The target is a DUF3567 family protein from Betaproteobacteria, possibly one domain of it: MNLVYVSPQYQVVEYAGERGGFELINRQLGVGTYLRGEMADKFRRSLSDVFQEEPTEELVDEFLGNFDELMRQPAVFH

The starting antibody Fv, numbered sequentially along each chain, is: VH: QVQLQESGPGLVKPSETLSLTCAVSGHSIGTVDNWGWIRQPPGRGLEWIGSIFGREFAFTNPSLKSRATISVDTSKNQFSLKLNSVTAADTAVYYCARLISLESKREYWGQGTLVTVSS VL: DIQLTQSPSFLSASVGDRVTIICRASQGILSSLAWYQQKPGKAPKLLIYAASSLQSGVPSRFSGSGSGTEFTLTISSLQPEDFATYYCQQYYVLPRTFGQGTKVEIK

Here is the predicted structure of the unmutated complex.
């Protein structure tokens, strides 16, 4: 379990191992989604691109906001 | 000023692949924006085809049964739509757009391009 | 998929009239609803986002209200340039969906 990012609106947790991936959480609504496999690989690359120039919280939240339409599950560890 | 322009063939034969490109100017295609394709059959309503962000995160409308592929070419500052195995039902005006999301409030549309699917 | 149903589908009105268009969602979408205006031969133009927030550059005679499953677009005093087709659109869950449209014509 590795806390990759946290803001008032979002939280991103990375998990290792057989069930490895990323948990994306909308903290205000208490819902989220879990990305694994190829989706997790794409997310890792995209997040790395966003972070390469020390982004603002606004920029990271804007990126994560694109996933809100997927965050319809109760926030739960995978 | 951000501008979007669709390009591609106006006529496509049934069973072939519809290919469109959206050129973006006044703004660099980055990782945070939602780039979408929307279509409108003549005289009918609007249908979201799909969106791409993060260069690789593409989501498409299940109604298209995985026929649609959306991609980004950052070197050309363009994003594209391919729609396989077209039929007359795919005849529409196709729009590219930078779409709103929960955290993004600015939206821009291309002027649209008519694609006719006919023998 | 979330179905959006607009009422009415067609509306005839005079300049100066107050116009009300309703959009109903098949399930709750909180406030993740947008309203668009489209004129013939043109791309849709975003008017309202988040159910009630006015997009920059849109005249204040346009307003939106509602949450959950029922939403309203109101034009307080119809102007000649407002004769168009209006669409609601949800962005609560994928796939994004649009209402069938409401055509507003001159009486």
């Amino acid at each position: 379990m590795n806390l990759v990012y946290v803001s008032p609106q979002y939280q991103v947790v990375e998990y290792a191992g057989e069930r490895g991936g990323f948990e994306l959480i909308n903290r205000q609504l208490g819902v989220g989604t879990y990305l694994r496999g190829e989706m997790a690989d794409k997310f890792r690359r995209s997040l790395s691109d966003v972070f390469q120039e020390e982004p603002t919280e606004e920029l990271v939240d804007e990126f994560l906001g694109n996933f809100d339409e997927l965050m319809r599950q109760p926030a739960v560890f995978h | 000023q951000v501008q979007l322009q669709e390009s591609g063939p106006g006529l496509v034969k049934p069973s072939e692949t519809l290919s469109l490109t959206c050129a973006v100017s006044g703004h660099s295609i980055g990782t945070v924006d939602n780039w979408g394709w929307i279509r409108q059959p003549p005289g009918r309503g609007l249908e979201w085809i799909g969106s791409i962000f993060g260069r690789e995160f593409a989501f498409t409308n299940p109604s298209l049964k995985s026929r649609a592929t959306i991609s980004v070419d950052t070197s050309k500052n363009q994003f594209s739509l391919k729609l396989n195995s077209v039929t007359a039902a795919d005849t529409a005006v196709y729009y590219c757009a930078r779409l709103i999301s929960l955290e993004s409030k600015r939206e821009y549309w291309g002027q649209g391009t008519l694609v006719t699917v006919s023998s | 998929d979330i179905q959006l149903t607009q009422s009415p589908s067609f509306l005839s009105a005079s300049v100066g009239d107050r116009v009300t268009i309703i959009c109903r969602a098949s399930q709750g979408i909180l406030s993740s609803l947008a309203w668009y205006q489209q004129k013939p031969g043109k791309a849709p133009k975003l008017l309202i986002y988040a159910a009630s927030s006015l997009q920059s550059g849109v005249p204040s005679r346009f307003s939106g209200s509602g949450s959950g499953t029922e939403f309203t677009l109101t034009i307080s005093s119809l102007q000649p340039e407002d004769f168009a087709t209006y669409y609601c659109q949800q962005y609560y869950v994928l796939p994004r969906t649009f209402g069938q449209g409401t055509k507003v014509e001159i009486k």

All structures and binding effects described here are computed, not measured.

If VL Y92F is tested, it should come out level with the starting design. This CDR-L3 residue packs against target Arg72 and hydrogen-bonds to it through the backbone. Phenylalanine keeps both interactions, suggesting that the tyrosine hydroxyl adds little. The starting sequence remains the working design.

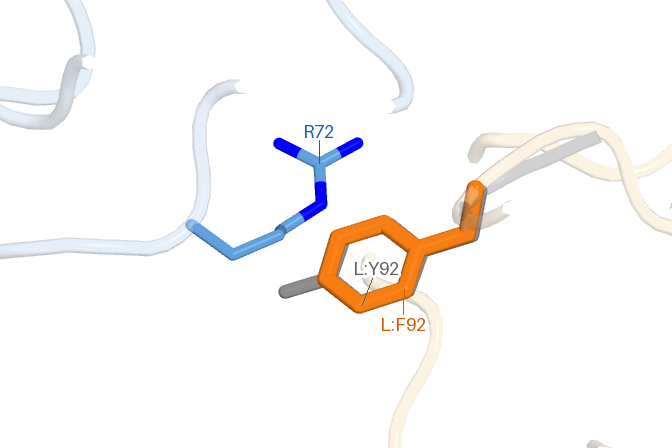
VL Y92F beside target Arg72, with the old side chain gray, the new one orange and the target blue. Only one of the repeated predictions is pictured each time, with dashes for its possible hydrogen bonds; the discussion ignores those that don't recur across predictions.

When introduced together, VH L102Q + VL Y91A have no predicted effect on binding. VH Leu102 in CDR-H3 rests against target Asp68, which glutamine only grazes. VL position 91 stays at the fringe, near target Glu69. VH Ser104 also loses its hydrogen bond to target Glu62, so these contacts appear dispensable. Neither substitution is kept.

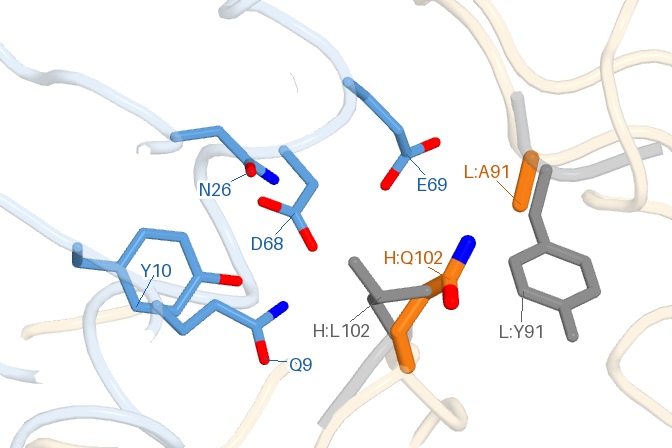
VH L102Q + VL Y91A with target Gln9, Tyr10, Asn26, Asp68 and Glu69.

With VH S101D + VL Y92Q present, the binder's hold is expected to loosen sharply. No reliable bound structure emerges, so the cause is uncertain. VH Ser101 lies near target Gly65 and Asn66, in an acidic stretch that might repel an aspartate, while glutamine removes the VL ring lying against target Arg72. Either could be responsible, and both are dropped.

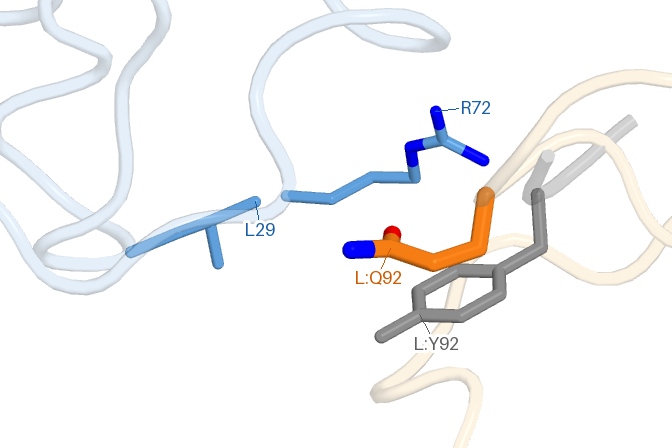
VL Y92Q with target Leu29 and Arg72.

VH F53L, in CDR-H2, disfavors binding in the model. Leucine still packs against target Asn66 and Phe67, but VH Gly54 loses its backbone hydrogen bond to target Ser46, and VH Arg98 its salt bridge to target Glu62. Despite some new packing elsewhere, the broad aromatic ring seems to seat the loop better, and it stays.

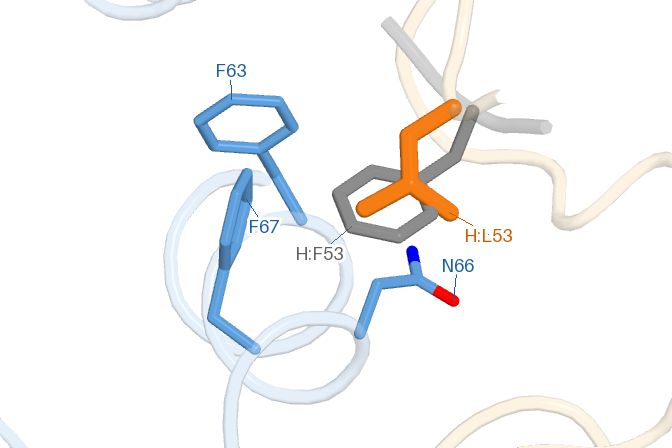
VH F53L with target Phe63, Asn66 and Phe67.

VL Y91D: no predicted change in binding. Like the tyrosine, aspartate only brushes target Glu69, and it also comes near target Arg72 without forming a salt bridge. CDR-H3 loses contacts with target Tyr10 and Glu62 at no evident cost. VL position 91 again looks peripheral, and the working design is unchanged.

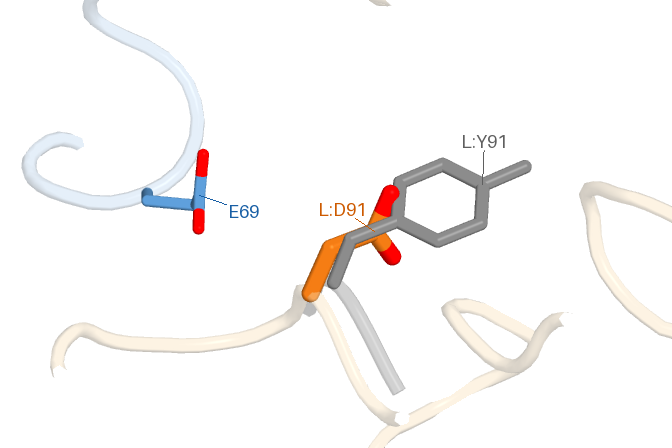
VL Y91D beside target Glu69.

If VH F59Q is tested, it should rank about even with the working design. The CDR-H2 phenylalanine packs against target Met39 and Leu70, whereas glutamine hardly reaches them. This hydrophobic contact apparently contributes little, but giving it up gains nothing, so the phenylalanine is retained.

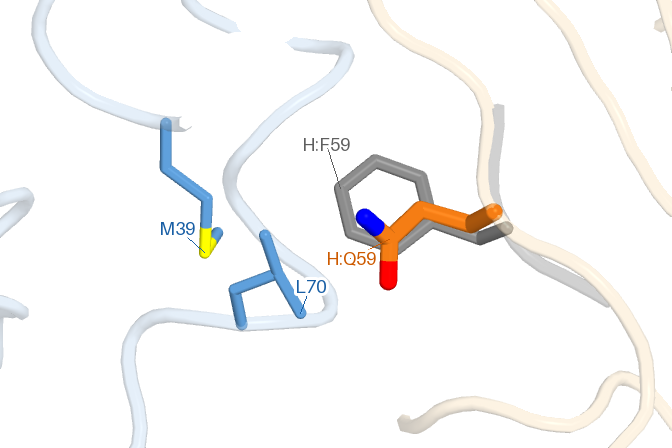
VH F59Q with target Met39 and Leu70.

Introducing VH N34L + VH E56D leaves predicted binding much as it was. At VH position 34 in CDR-H1, leucine skims target Asn66 just as asparagine does. At VH position 56, the shorter aspartate preserves both the packing on target Lys42 and the salt bridge to target Arg45. Added contacts elsewhere, with target Phe63 and Tyr10, bring no clear benefit, and the pair is set aside.

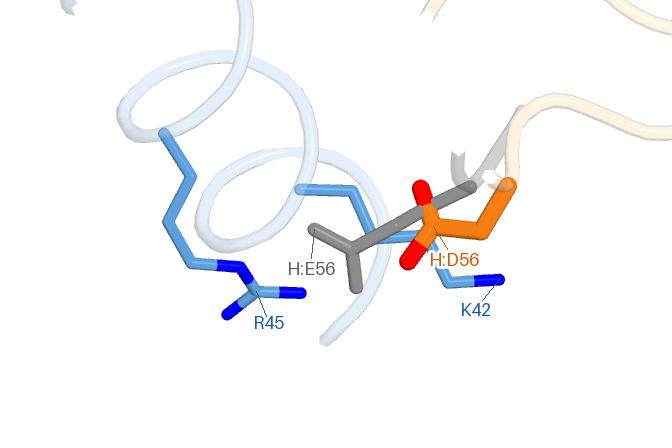
VH E56D with target Lys42 and Arg45.

With VH G54Q in place, the modelled grip holds steady. Glutamine trades the glycine's backbone hydrogen bond to target Ser46 for packing against target Ser46 and Phe63, while VH Glu56 gains a backbone hydrogen bond to target Lys42. The gains and the loss may simply cancel, and the variant is not adopted.

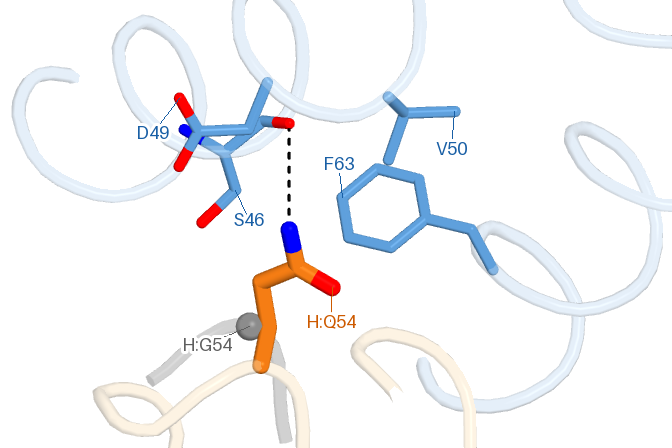
VH G54Q with target Ser46, Asp49, Val50 and Phe63.

VH R55K + VH F57K, both in CDR-H2, strongly disfavor predicted binding. The variant has no dependable pose. In the working design, VH Arg55 forms a salt bridge with target Asp49, and VH Phe57 nestles among target Met39, Lys42, Phe43 and Phe67. Placing a charge in that largely hydrophobic patch is a plausible cause, though the two substitutions cannot be separated. Both are discarded.

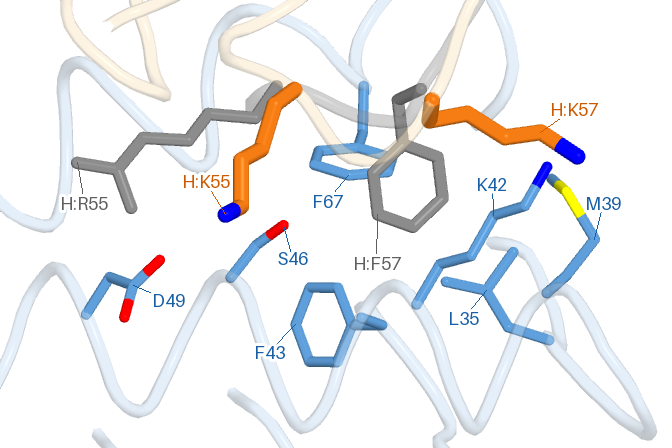
VH R55K + VH F57K laid onto the earlier design's pose, with target Leu35, Met39, Lys42, Phe43, Ser46, Asp49 and Phe67.

VL L94F: a better binder, by prediction. Leucine at this CDR-L3 position packs against target Glu69, and the larger phenylalanine reaches target Leu70 as well. That extra hydrophobic contact may explain the gain. VH also loses several contacts with target Glu62, including the VH Arg98 salt bridge and an unfavorable approach by VH Asp33. This variant becomes the working design.

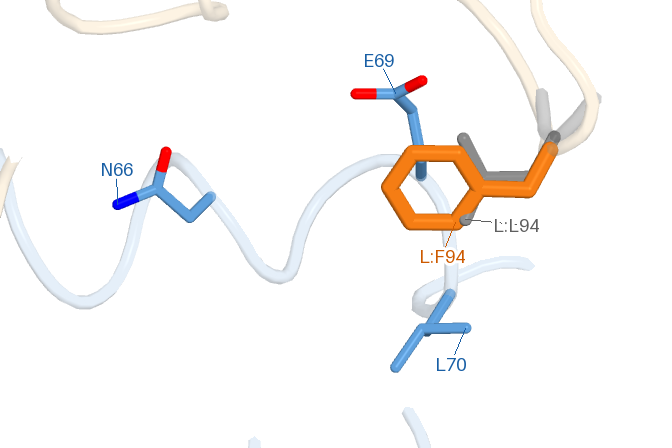
VL L94F with target Asn66, Glu69 and Leu70.

If VH L99A is tested, it should tie with the new working design. Neither leucine nor alanine at this CDR-H3 position makes lasting contact with the target. Hydrogen bonds appear elsewhere, from VH Asn34 to target Asn66 and from VH Ser104 to target Glu62, but yield no clear advantage. The leucine stays.

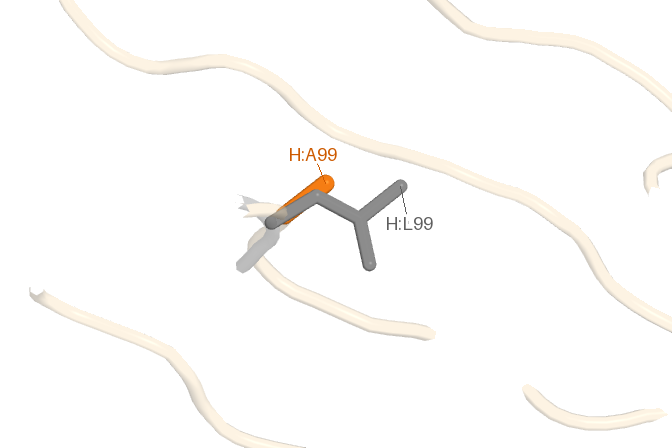
VH L99A, with no target residue close enough to be drawn.

When introduced into this binder, VH T31I improves predicted binding. The CDR-H1 threonine lies against target Asp49, whereas isoleucine packs against target Ser46, Val50 and Phe63. A branched hydrocarbon side chain probably suits this mostly nonpolar surface better. The salt bridge from VH Arg98 to target Glu62 also returns. VH T31I joins VL L94F in the working design.

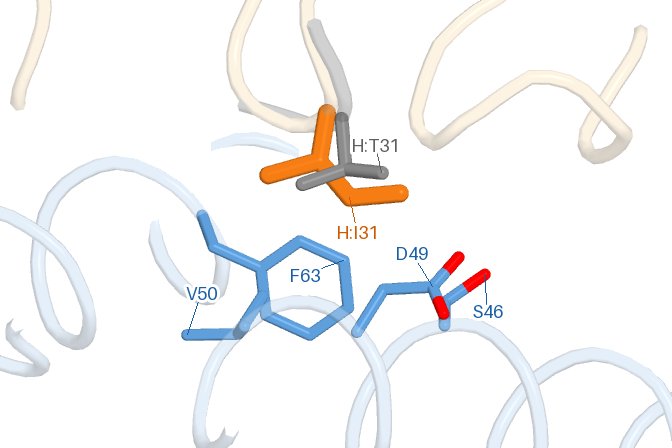
VH T31I with target Ser46, Asp49, Val50 and Phe63.

With VH N34K present, the binder's hold is expected to stay about the same. Asparagine hardly touches target Asn66, while lysine packs against it, hydrogen-bonds to its backbone and forms a salt bridge with target Glu69. The cost of stripping water from the charged groups may offset these attractive contacts. The working design is unchanged.

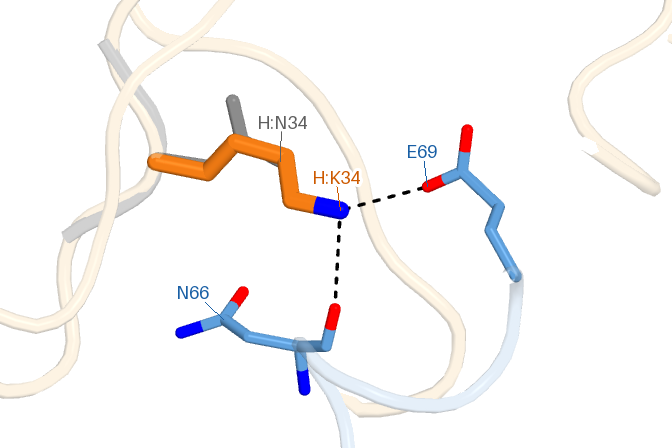
VH N34K with target Asn66 and Glu69.

VH G54L, within CDR-H2, weighs heavily against binding in the model. Leucine packs against target Ser46, Phe63 and Phe67, but the backbone hydrogen bond to target Ser46 disappears, and VH Ile31 loses its packing on target Ser46 and Phe63. The two side chains seem to compete for space. The earlier glutamine was tolerated, perhaps because it is more flexible and VH position 31 was then threonine. The leucine is rejected.

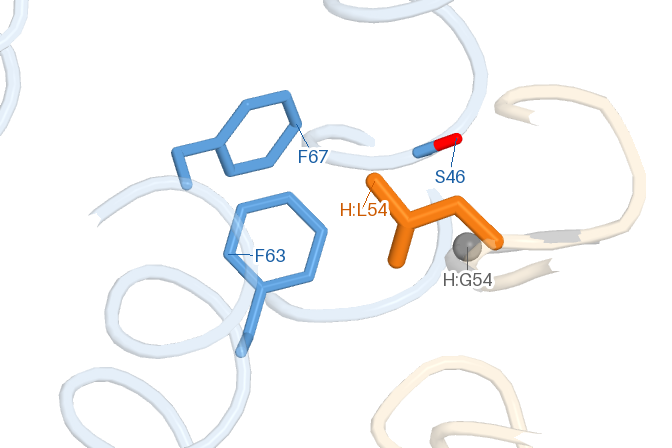
VH G54L with target Ser46, Phe63 and Phe67.

VH N34K + VH G54A: a predicted gain in binding. Lysine again engages target Asn66 and Glu69. Alanine keeps the backbone hydrogen bond to target Ser46 and adds packing against target Phe63 and Phe67, without displacing VH Ile31. VH Ser101 and VH Glu103 also gain hydrogen bonds to target Asn66 and Tyr10, respectively. Since lysine alone was neutral, alanine appears to make the difference, either by itself or in concert with lysine. Both enter the working design.

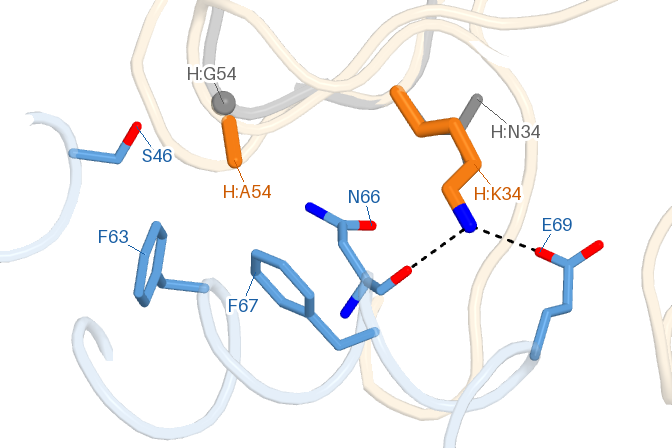
VH N34K + VH G54A with target Ser46, Phe63, Asn66, Phe67 and Glu69.

If VH F59I + VL Y92D is tested, it should fall far behind the working design. Isoleucine keeps contact with target Leu70 and adds target Glu69. Aspartate retains the backbone hydrogen bond to target Arg72 but replaces ring packing with a salt bridge. Elsewhere, VH loses packing on target Lys42, Asp49 and Leu59. The earlier tolerance of VH F59Q casts suspicion on the lost VL ring, although neither substitution is tested alone. Neither is carried forward.

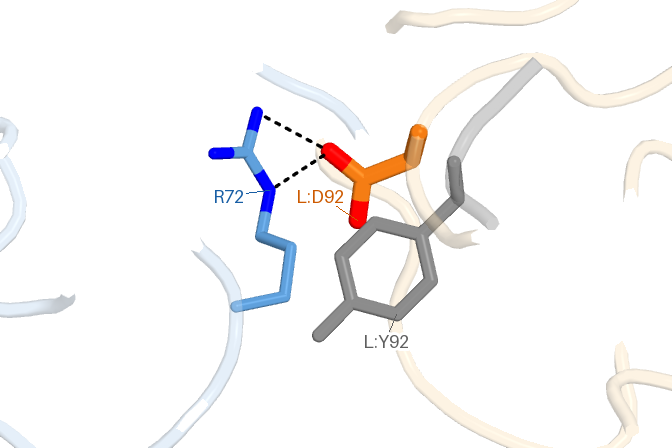
VL Y92D beside target Arg72.

The best design overall carries VH T31I + VH N34K + VH G54A + VL L94F. It is predicted to bind far better than the starting antibody, and its interface is modelled with confidence: VH: QVQLQESGPGLVKPSETLSLTCAVSGHSIGIVDKWGWIRQPPGRGLEWIGSIFAREFAFTNPSLKSRATISVDTSKNQFSLKLNSVTAADTAVYYCARLISLESKREYWGQGTLVTVSS VL: DIQLTQSPSFLSASVGDRVTIICRASQGILSSLAWYQQKPGKAPKLLIYAASSLQSGVPSRFSGSGSGTEFTLTISSLQPEDFATYYCQQYYVFPRTFGQGTKVEIK

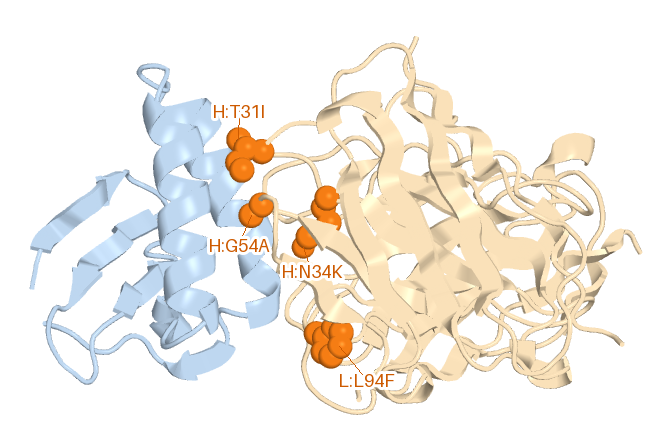
The whole final complex, with the target pale blue, the binder pale orange and side chains that differ from the start as orange spheres.

The predictions favor a binder that covers the hydrophobic face of the target's helices, around Met39, Phe43, Val50, Phe63 and Phe67, with closely fitted side chains. That means isoleucine at VH 31 alongside VH Val32, aromatic rings at VH 53 and probably VH 57, and a small alanine at VH 54 that preserves the hydrogen bond to target Ser46. Phenylalanine is preferred to leucine at VL 94, although its contacts do not persist as steady ones in the final model. Either tyrosine or phenylalanine at VL 92 suits target Arg72.

Around this core, the favored design pairs opposite charges: VH Arg55 with target Asp49, VH Glu56 with target Arg45, VH Arg98 with target Glu62, and VH Lys34 and VL Arg96 with target Glu69. An extra salt bridge alone does not ensure a predicted gain. VH 59, 99 and 102 and VL 91 accommodate some change. The models argue against leucine at VH 53 and against bulk at VH 54 beside VH Ile31. More tentatively, since the evidence comes from paired substitutions, they discourage a charge at VH 57, an acid at VH 101 and loss of the ring at VL 92.